Student: What is the starting design, and how does it sit on its target?

The target is SH3 domain-binding glutamic acid-rich-like protein: MVIKVYFSSVTGIPEVNSRQKLLYSILETKQIKYAIVDVSQDSNKDEKEYMIKYATQSGGTKSQPNPEVPFTPQIFNDGVYCGDYNSFEVANELGTLKEFLKING

The binder is a 119-residue nanobody: EVQLVESGGGLVQPGGSLRLSCAASGRTFSNYNFGWFRQAPGQEREFVALIRSFFDFTDYSDSAKGRFTISRDNAKNTVYLQMNSLKPEDTGVYFCAAQLYTYGDFDYWGQGTQVTVSS

This is the structural model for those sequences.
């Protein structure tokens, strides 16, 4: 069982970058074991295609509410889609983060 | 699935500086967290510095804080340890290590490079 976060190290959208920083901060505070995939790297091309295929939440921003490709971050557990940053944040606020991340216990 | 080769070790006088390099080969360098560890003769291996892939967060042992700086260059697939104000106590073999999972184990290790600080 491994939480995997798709992110981009090269984004020109400030809101996306802020979301990625906040996600990281929350994972660190809760000491959640996770791996990351940087979708801006050519070596992660197959992983990026997987994210695009299965991330059903767009991660849209105020300036780009309906992006053609889902914006990062996107969260998976063992290949099963959990959601985008907005869904993660809601789960964190409600105290249901383990259910959102599909973590046993 | 990442291979690590350290370089840049050597003999240096107290107060001197060295920069260690860790060349990584294999896929997905940018996905890994990297650490530097060291081992003196007769001692257990100890943590020196960590750099994470996510926003290049860094952490240091108490003995390294303020003197050592870890950095990474994703374009060159290389991790660095800049060591300043070196002391005889810093003598040891320095290992680069890689970890795919934050809060997981370091599964990939280099063979080490010797640093000797003596007059």
């Amino acid at each position: 069982m491994v939480i995997k976060v798709y992110f981009s190290s090269v984004t020109g959208i400030p809101e996306v970058n802020s979301r990625q920083k906040l996600l990281y901060s929350i994972l660190e505070t809760k000491q959640i074991k996770y791996a990351i995939v940087d979708v801006s790297q050519d070596s992660n091309k197959d992983e990026k295609e997987y994210m695009i295929k299965y991330a059903t939440q767009s991660g849209g921003t105020k300036s780009q509410p309906n992006p053609e490709v889902p914006f990062t971050p996107q969260i998976f557990n063992d290949g099963v889609y959990c959601g985008d940053y907005n869904s993660f944040e809601v789960a964190n606020e409600l105290g249901t983060l383990k259910e959102f991340l599909k973590i046993n216990g | 699935e990442v291979q690590l080769v350290e370089s840049g070790g050597g003999l240096v006088q107290p107060g001197g500086s060295l920069r260690l390099s860790c060349a990584a080969s294999g896929r997905t360098f940018s996905n890994y967290n990297f650490g530097w560890f060291r081992q003196a003769p007769g001692q257990e291996r100890e943590f020196v510095a960590l750099i994470r892939s996510f926003f290049d967060f860094t952490d240091y042992s108490d003995s390294a804080k303020g003197r050592f700086t870890i950095s990474r260059d994703n374009a060159k697939n290389t991790v660095y340890l800049q060591m300043n104000s070196l002391k005889p106590e810093d003598t040891g073999v320095y290992f680069c290590a890689a970890q795919l999972y934050t809060y997981g184990d370091f599964d990939y290790w280099g063979q080490g490079t010797q640093v000797t600080v003596s007059s």

Tutor: The predictions give it no reliable position on the target. All structures and outcomes here are computed, and none is backed by experiment. Residues are numbered sequentially along each chain, with no antibody numbering scheme.

Student: True or false: with p.Asn31Leu in CDR1, the binder is predicted to bind less well than the starting design.

Tutor: True. A small polar amide becomes a greasy side chain, but neither version settles on the target, so no contact explains the drop.

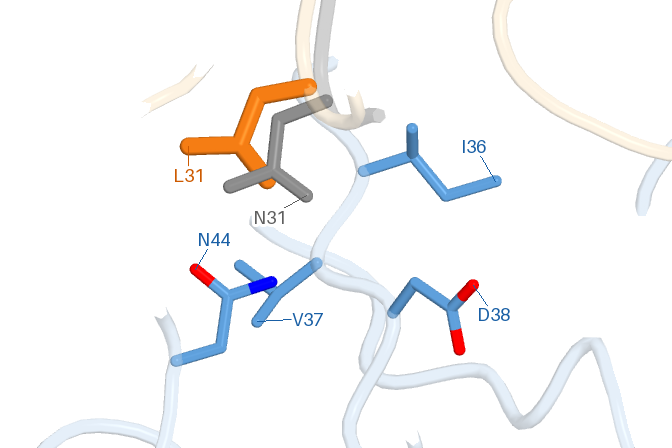
The p.Asn31Leu site, with the old side chain gray, the new one orange, and target residues Ile36, Val37, Asp38 and Asn44 blue. In every panel, a dashed line is a polar contact in that particular model; the discussion ignores those that don't recur across predictions.

Student: How does p.Asn31Val together with p.Phe54Glu in CDR2 change predicted affinity?

Tutor: It probably lowers it. The binder gives up an amide and trades an aromatic ring for a negative charge. Its placement stays uncertain, and neither mutation can be singled out.

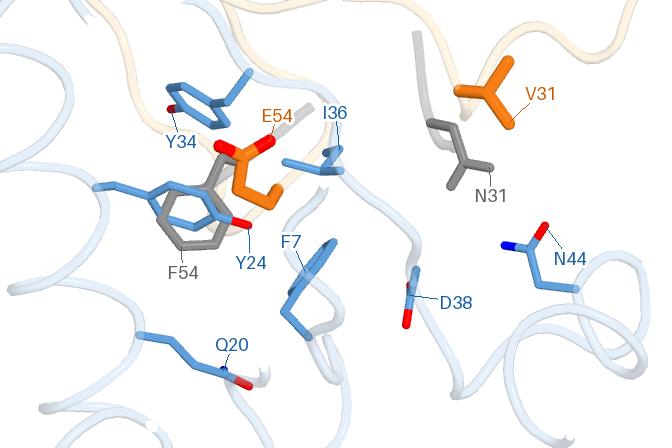
The p.Asn31Val and p.Phe54Glu sites, with target residues including Phe7, Tyr24, Ile36 and Asn44.

Student: Would a mutant with p.Leu100Asp and p.Tyr103Asp in CDR3 bind less well than the starting design?

Tutor: Yes, less well, by prediction. Two bulky side chains become short acids, which are costly to bury, but without a dependable structure that explanation is a guess.

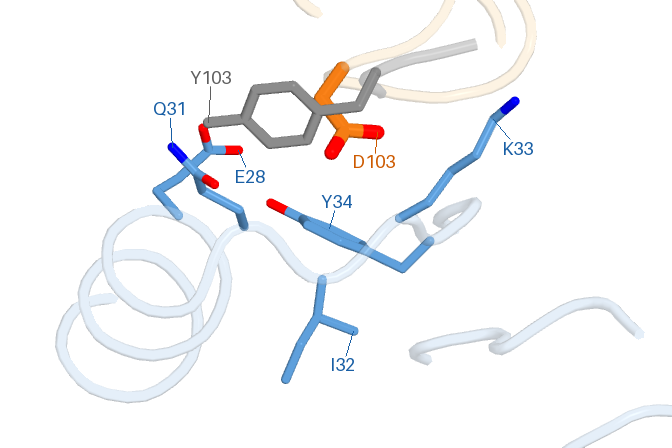
The p.Tyr103Asp site, with target residues Glu28, Gln31, Ile32, Lys33 and Tyr34.

Student: Is binding lost with p.Phe54Trp?

Tutor: No, the prediction is a gain, and the binder now takes a defined position. Its Trp54 rests against the target's Val5, Phe7 and Ile36 from the strands, along with Gln20, Leu23, Tyr24 and Tyr34. The larger ring plausibly fills this mostly hydrophobic pocket well enough to anchor the binder. This mutant becomes the best design so far.

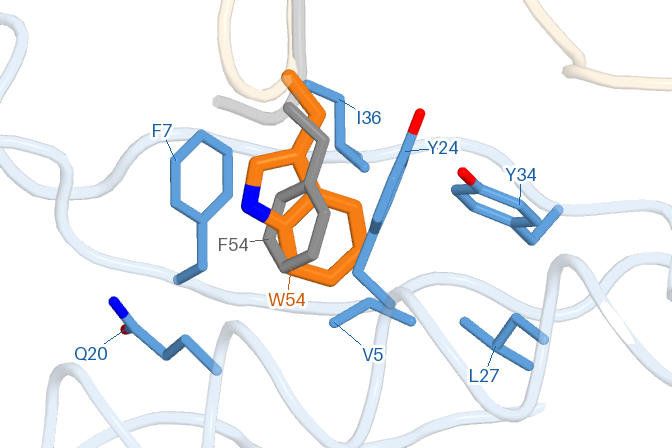
The p.Phe54Trp site, with target residues including Val5, Phe7, Gln20, Tyr24 and Ile36.

Student: True or false: adding p.Phe55Asn weakens modelled binding relative to the best design so far.

Tutor: True. The binder's Phe55 lies against Lys21 and Tyr24 on the target's helix, and with asparagine the placement becomes uncertain. A small amide probably cannot replace that broad nonpolar face.

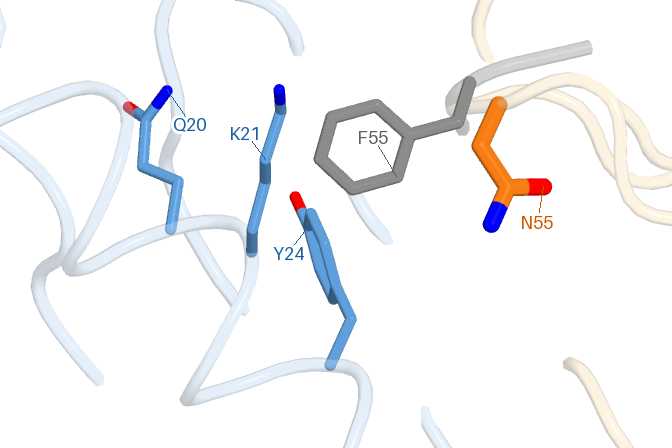
The p.Phe55Asn site, with target residues Gln20, Lys21 and Tyr24.

Student: What does p.Tyr103Gly do to affinity?

Tutor: It probably lowers it a great deal. The binder's Tyr103 hydrogen-bonds to the target's Glu28 and leans on both Glu28 and Gln31. Glycine removes the side chain and may loosen the loop, and the complex is no longer well defined.

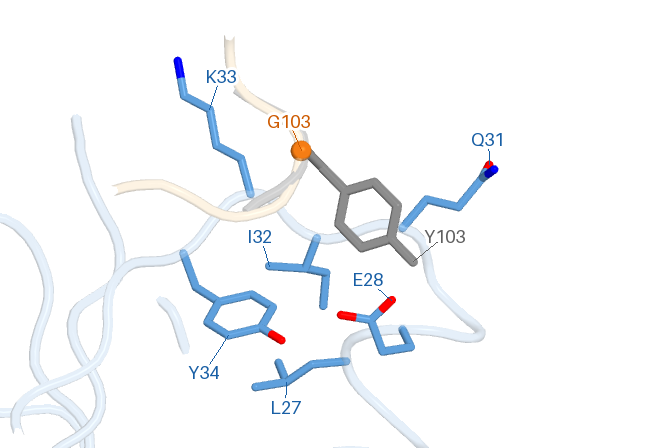
The p.Tyr103Gly site, with target residues including Glu28, Gln31 and Lys33.

Student: Would the p.Asn31Pro mutant bind less well than the best design so far?

Tutor: Yes, far less well in the model, with no settled position. The binder's Asn31 hydrogen-bonds to the target's Asn44, which a proline side chain cannot do. Leucine and valine also lack that ability and appeared in poorer mutants, so the amide seems useful. Proline may distort CDR1 as well.

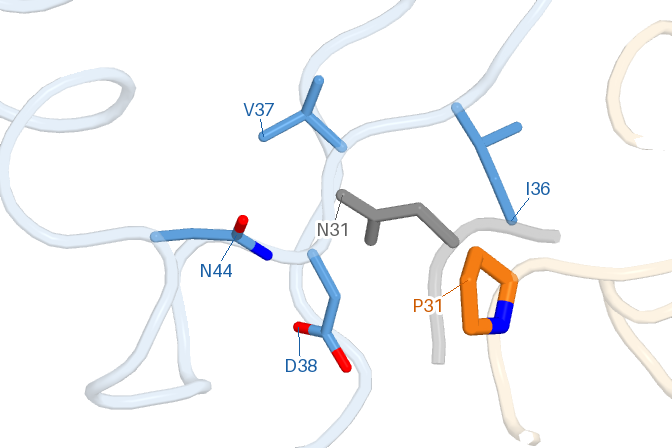
The p.Asn31Pro site, with target residues Ile36, Val37, Asp38 and Asn44.

Student: Is binding lost with p.Trp54Ile?

Tutor: Yes, predicted binding declines, and the binder's position becomes doubtful. Isoleucine is hydrophobic, but probably too small to span the target's pocket from Val5 and Phe7 to Tyr24. Since phenylalanine also falls short of tryptophan, ring size seems to matter.

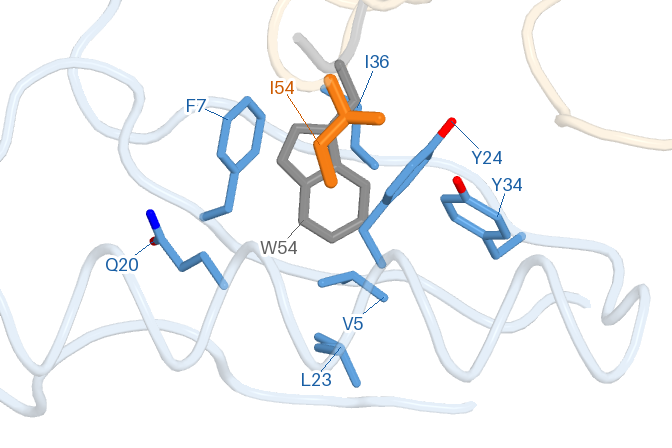
The p.Trp54Ile site, with target residues including Val5, Phe7, Leu23, Tyr24 and Ile36.

Student: True or false: with p.Arg52Thr and p.Gly104Tyr, the binder no longer matches the best design so far.

Tutor: True, it is predicted to bind much less well and has no reliable placement. The binder's Arg52 forms a salt bridge with the target's Glu28, while Gly104 only grazes the target's Lys33. Threonine cannot keep the bridge, and tyrosine may crowd the loop, but either mutation could be responsible.

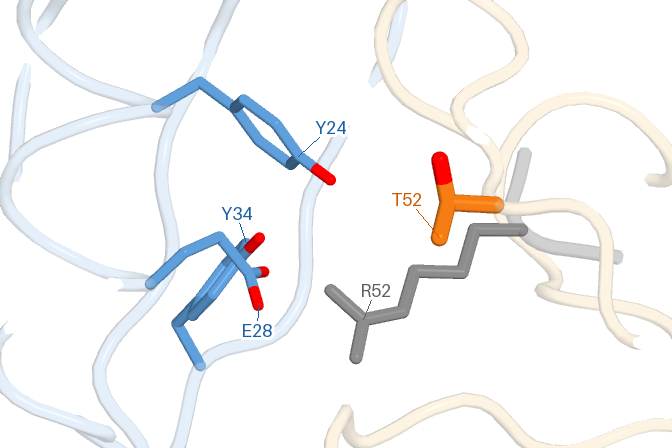
The p.Arg52Thr site, with target residues Tyr24, Glu28 and Tyr34.

Student: How do p.Thr102Ser and p.Tyr103Asn together change affinity?

Tutor: They probably raise it, and both carry forward. Like threonine, the binder's Ser102 touches the target's Tyr34 and shares a backbone-to-backbone hydrogen bond with it. Asn103 trades tyrosine's contacts with the target's Glu28 for hydrogen bonds to Gln31 and the Ile32 backbone. The target's Tyr24 also loses the binder's Phe55 but gains Arg52 and Phe57. A compact amide may suit this polar loop, though the two mutations share the credit.

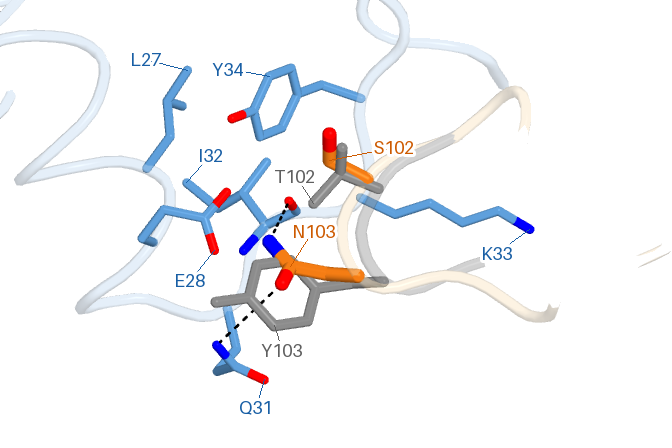
The p.Thr102Ser and p.Tyr103Asn sites, with target residues including Glu28, Gln31, Ile32 and Tyr34.

Student: Would the p.Tyr101Phe mutant bind less well?

Tutor: No, it is expected to bind about as well, and is not kept. Either ring contacts the target's Val2, Lys33, Tyr34 and Ala35, so the hydroxyl appears dispensable. The binder's Ser30 picks up the target's Gln41 without evident benefit.

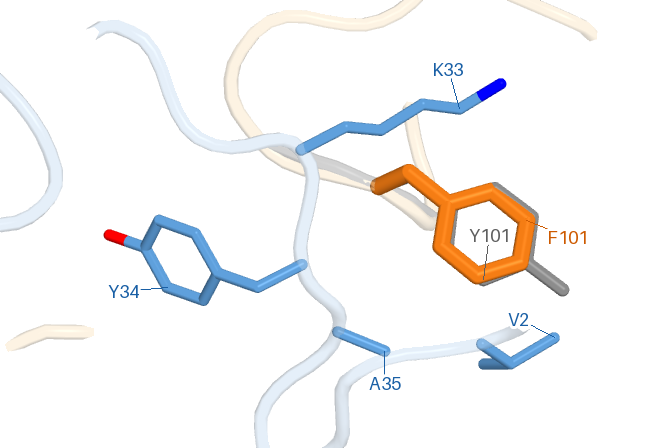
The p.Tyr101Phe site, with target residues Val2, Lys33, Tyr34 and Ala35.

Student: Is binding lost with p.Ser102Arg?

Tutor: Yes, modelled binding falls sharply, and the arrangement becomes uncertain. The backbone bond to the target's Tyr34 holds the binder's residue 102 close to the surface. Serine and threonine fit there, whereas a long, charged arginine probably lacks room.

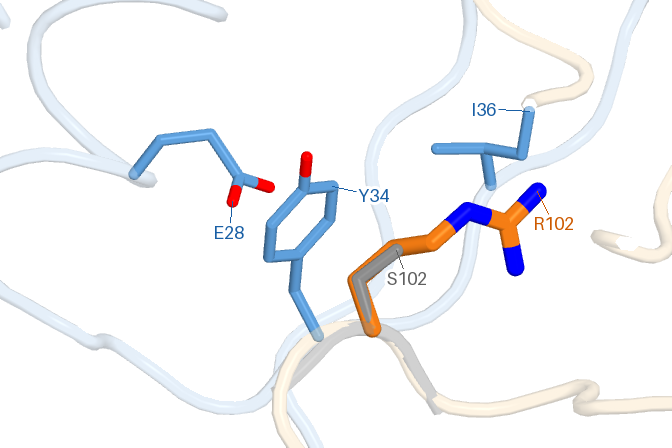
The p.Ser102Arg site, with target residues Glu28, Tyr34 and Ile36.

Student: True or false: p.Leu100Tyr leaves the binder weaker than the best design so far.

Tutor: False, it is predicted to bind better, and the mutation is kept. The binder's Leu100 only brushes the target's Tyr34 and Ala35, while tyrosine makes fuller contact with Ala35. A broad ring plausibly covers that small strand residue more effectively.

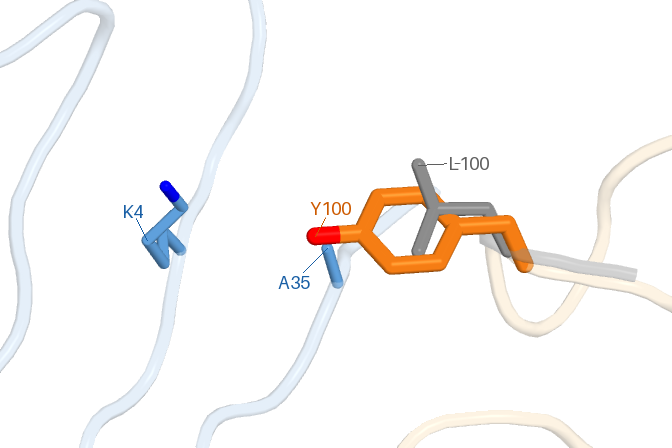
The p.Leu100Tyr site, with target residues Lys4 and Ala35.

Student: How does p.Thr28Ser in CDR1 affect affinity?

Tutor: It probably leaves it unchanged, so threonine stays. The binder's Thr28 skims the target's Ser43 and Asn44, and serine skims only Asn44. A methyl group at the rim of the interface seems to matter little.

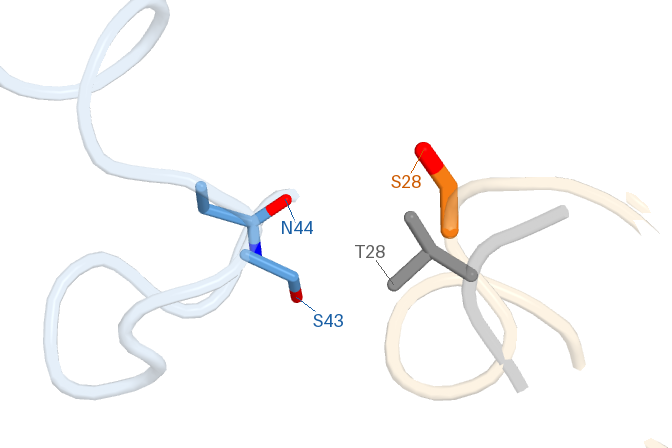
The p.Thr28Ser site, with target residues Ser43 and Asn44.

Student: Would the p.Arg52Val mutant bind less well?

Tutor: No, about as well by prediction, and arginine stays. In this design the binder's Arg52 touches and hydrogen-bonds to the target's Tyr24, in place of bridging to Glu28. Valine loses the hydrogen bond but keeps the contact, and the binder's Phe55 gains the target's Ser9. The charge looks unnecessary here, which cautions against blaming the earlier double mutant's drop on arginine's loss alone.

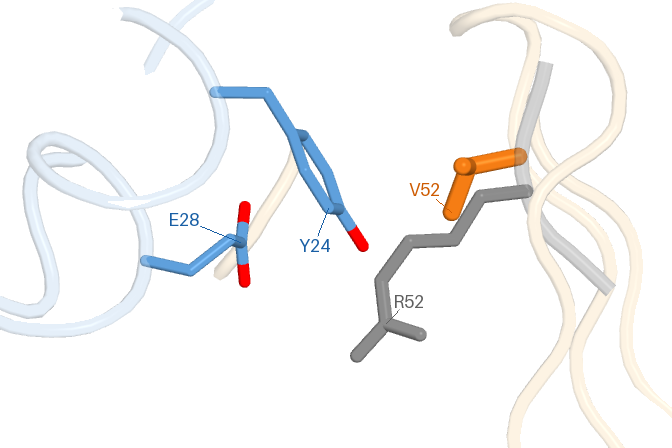
The p.Arg52Val site, with target residues Tyr24 and Glu28.

Student: Is binding lost with p.Tyr101Gln?

Tutor: No, computed binding improves, making this the best design so far. The binder's Gln101 keeps the target's Val2 and Tyr34 but lets go of Lys33 and Ala35. That shrinking footprint does not explain the gain. Perhaps a flexible polar side chain suits this spot better than either aromatic ring.

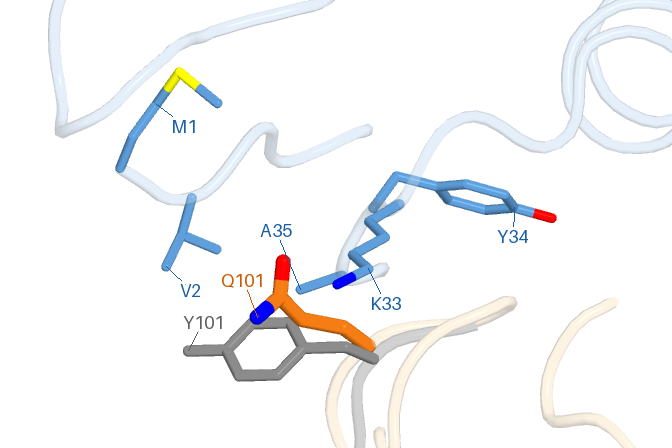
The p.Tyr101Gln site, with target residues including Val2, Lys33, Tyr34 and Ala35.

Student: True or false: with p.Ser30Thr and p.Tyr100His, the binder falls behind the best design so far.

Tutor: True, it is expected to bind less well. The binder's residue 30 meets the target's Gln41 either way, but His100 only glances off Tyr34 and Ala35, much as leucine does. The binder's Gln101 also loses the target's Val2, though Ser53 gains Ile36. Poorer coverage of Ala35 is a plausible cause, but the mutations are not separated.

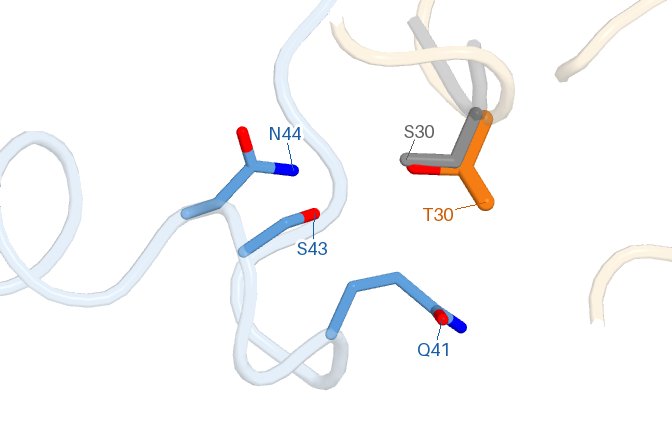
The p.Ser30Thr site, with target residues Gln41, Ser43 and Asn44.

Student: How do p.Ser53Gly and p.Phe57Tyr in CDR2 change affinity?

Tutor: They probably raise it, and both are kept. Their own contacts hardly change: the binder's residue 53 stays in faint touch with the target's Phe7 and Ile36, and residue 57 stays against Tyr24. Nearby, the binder's Asn31 gains the target's Ile36, Trp54 loses Tyr34, and Phe55 loses Gln20 and Lys21. Glycine may let the loop resettle, but the contacts give no clear reason, and neither mutation is isolated.

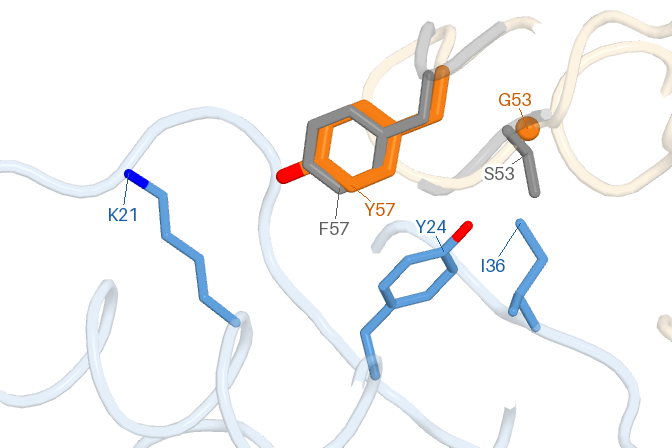
The p.Ser53Gly and p.Phe57Tyr sites, with target residues Lys21, Tyr24 and Ile36.

Student: Which design comes out best overall?

Tutor: That one, which carries p.Ser53Gly, p.Phe54Trp, p.Phe57Tyr, p.Leu100Tyr, p.Tyr101Gln, p.Thr102Ser and p.Tyr103Asn. It is predicted to bind far better than the starting design, with a confidently modelled interface.

Its sequence is: EVQLVESGGGLVQPGGSLRLSCAASGRTFSNYNFGWFRQAPGQEREFVALIRGWFDYTDYSDSAKGRFTISRDNAKNTVYLQMNSLKPEDTGVYFCAAQYQSNGDFDYWGQGTQVTVSS

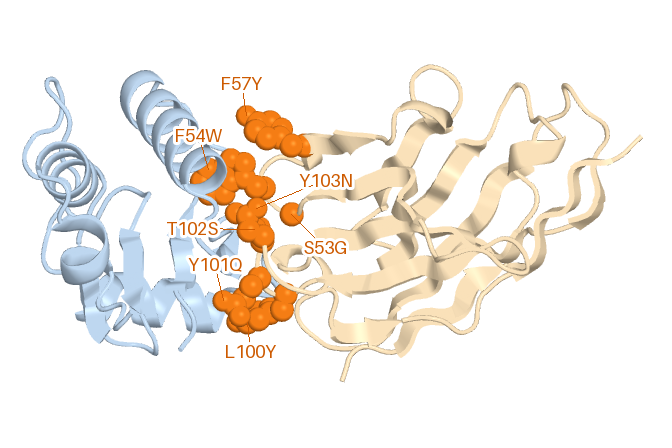
The whole final complex, with the target pale blue, the binder pale orange, and side chains that differ from the start as orange spheres.

Student: So what does this target want from a binder?

Tutor: The predictions favor tryptophan at binder position 54, set among the target's Val5, Phe7, Gln20, Tyr24 and Ile36. Beside it they favor aromatic rings at 55 and 57, and at 52 a side chain that reaches the target's Tyr24, charged or not.

In CDR3 they favor tyrosine at 100 over the target's Ala35, glutamine at 101, and a small residue at 102 whose backbone pairs with the target's Tyr34. Asparagine at 103, alongside serine at 102, ends up hydrogen-bonding to the target's Glu28, Gln31 and Ile32 backbone. In CDR1, they favor keeping Asn31 for its bond to the target's Asn44.

They disfavor smaller side chains at binder positions 54 and 55, arginine at 102, glycine at 103, and proline or leucine at 31. Acids at 54, 100 and 103 also fare poorly, although they appear only in double mutants.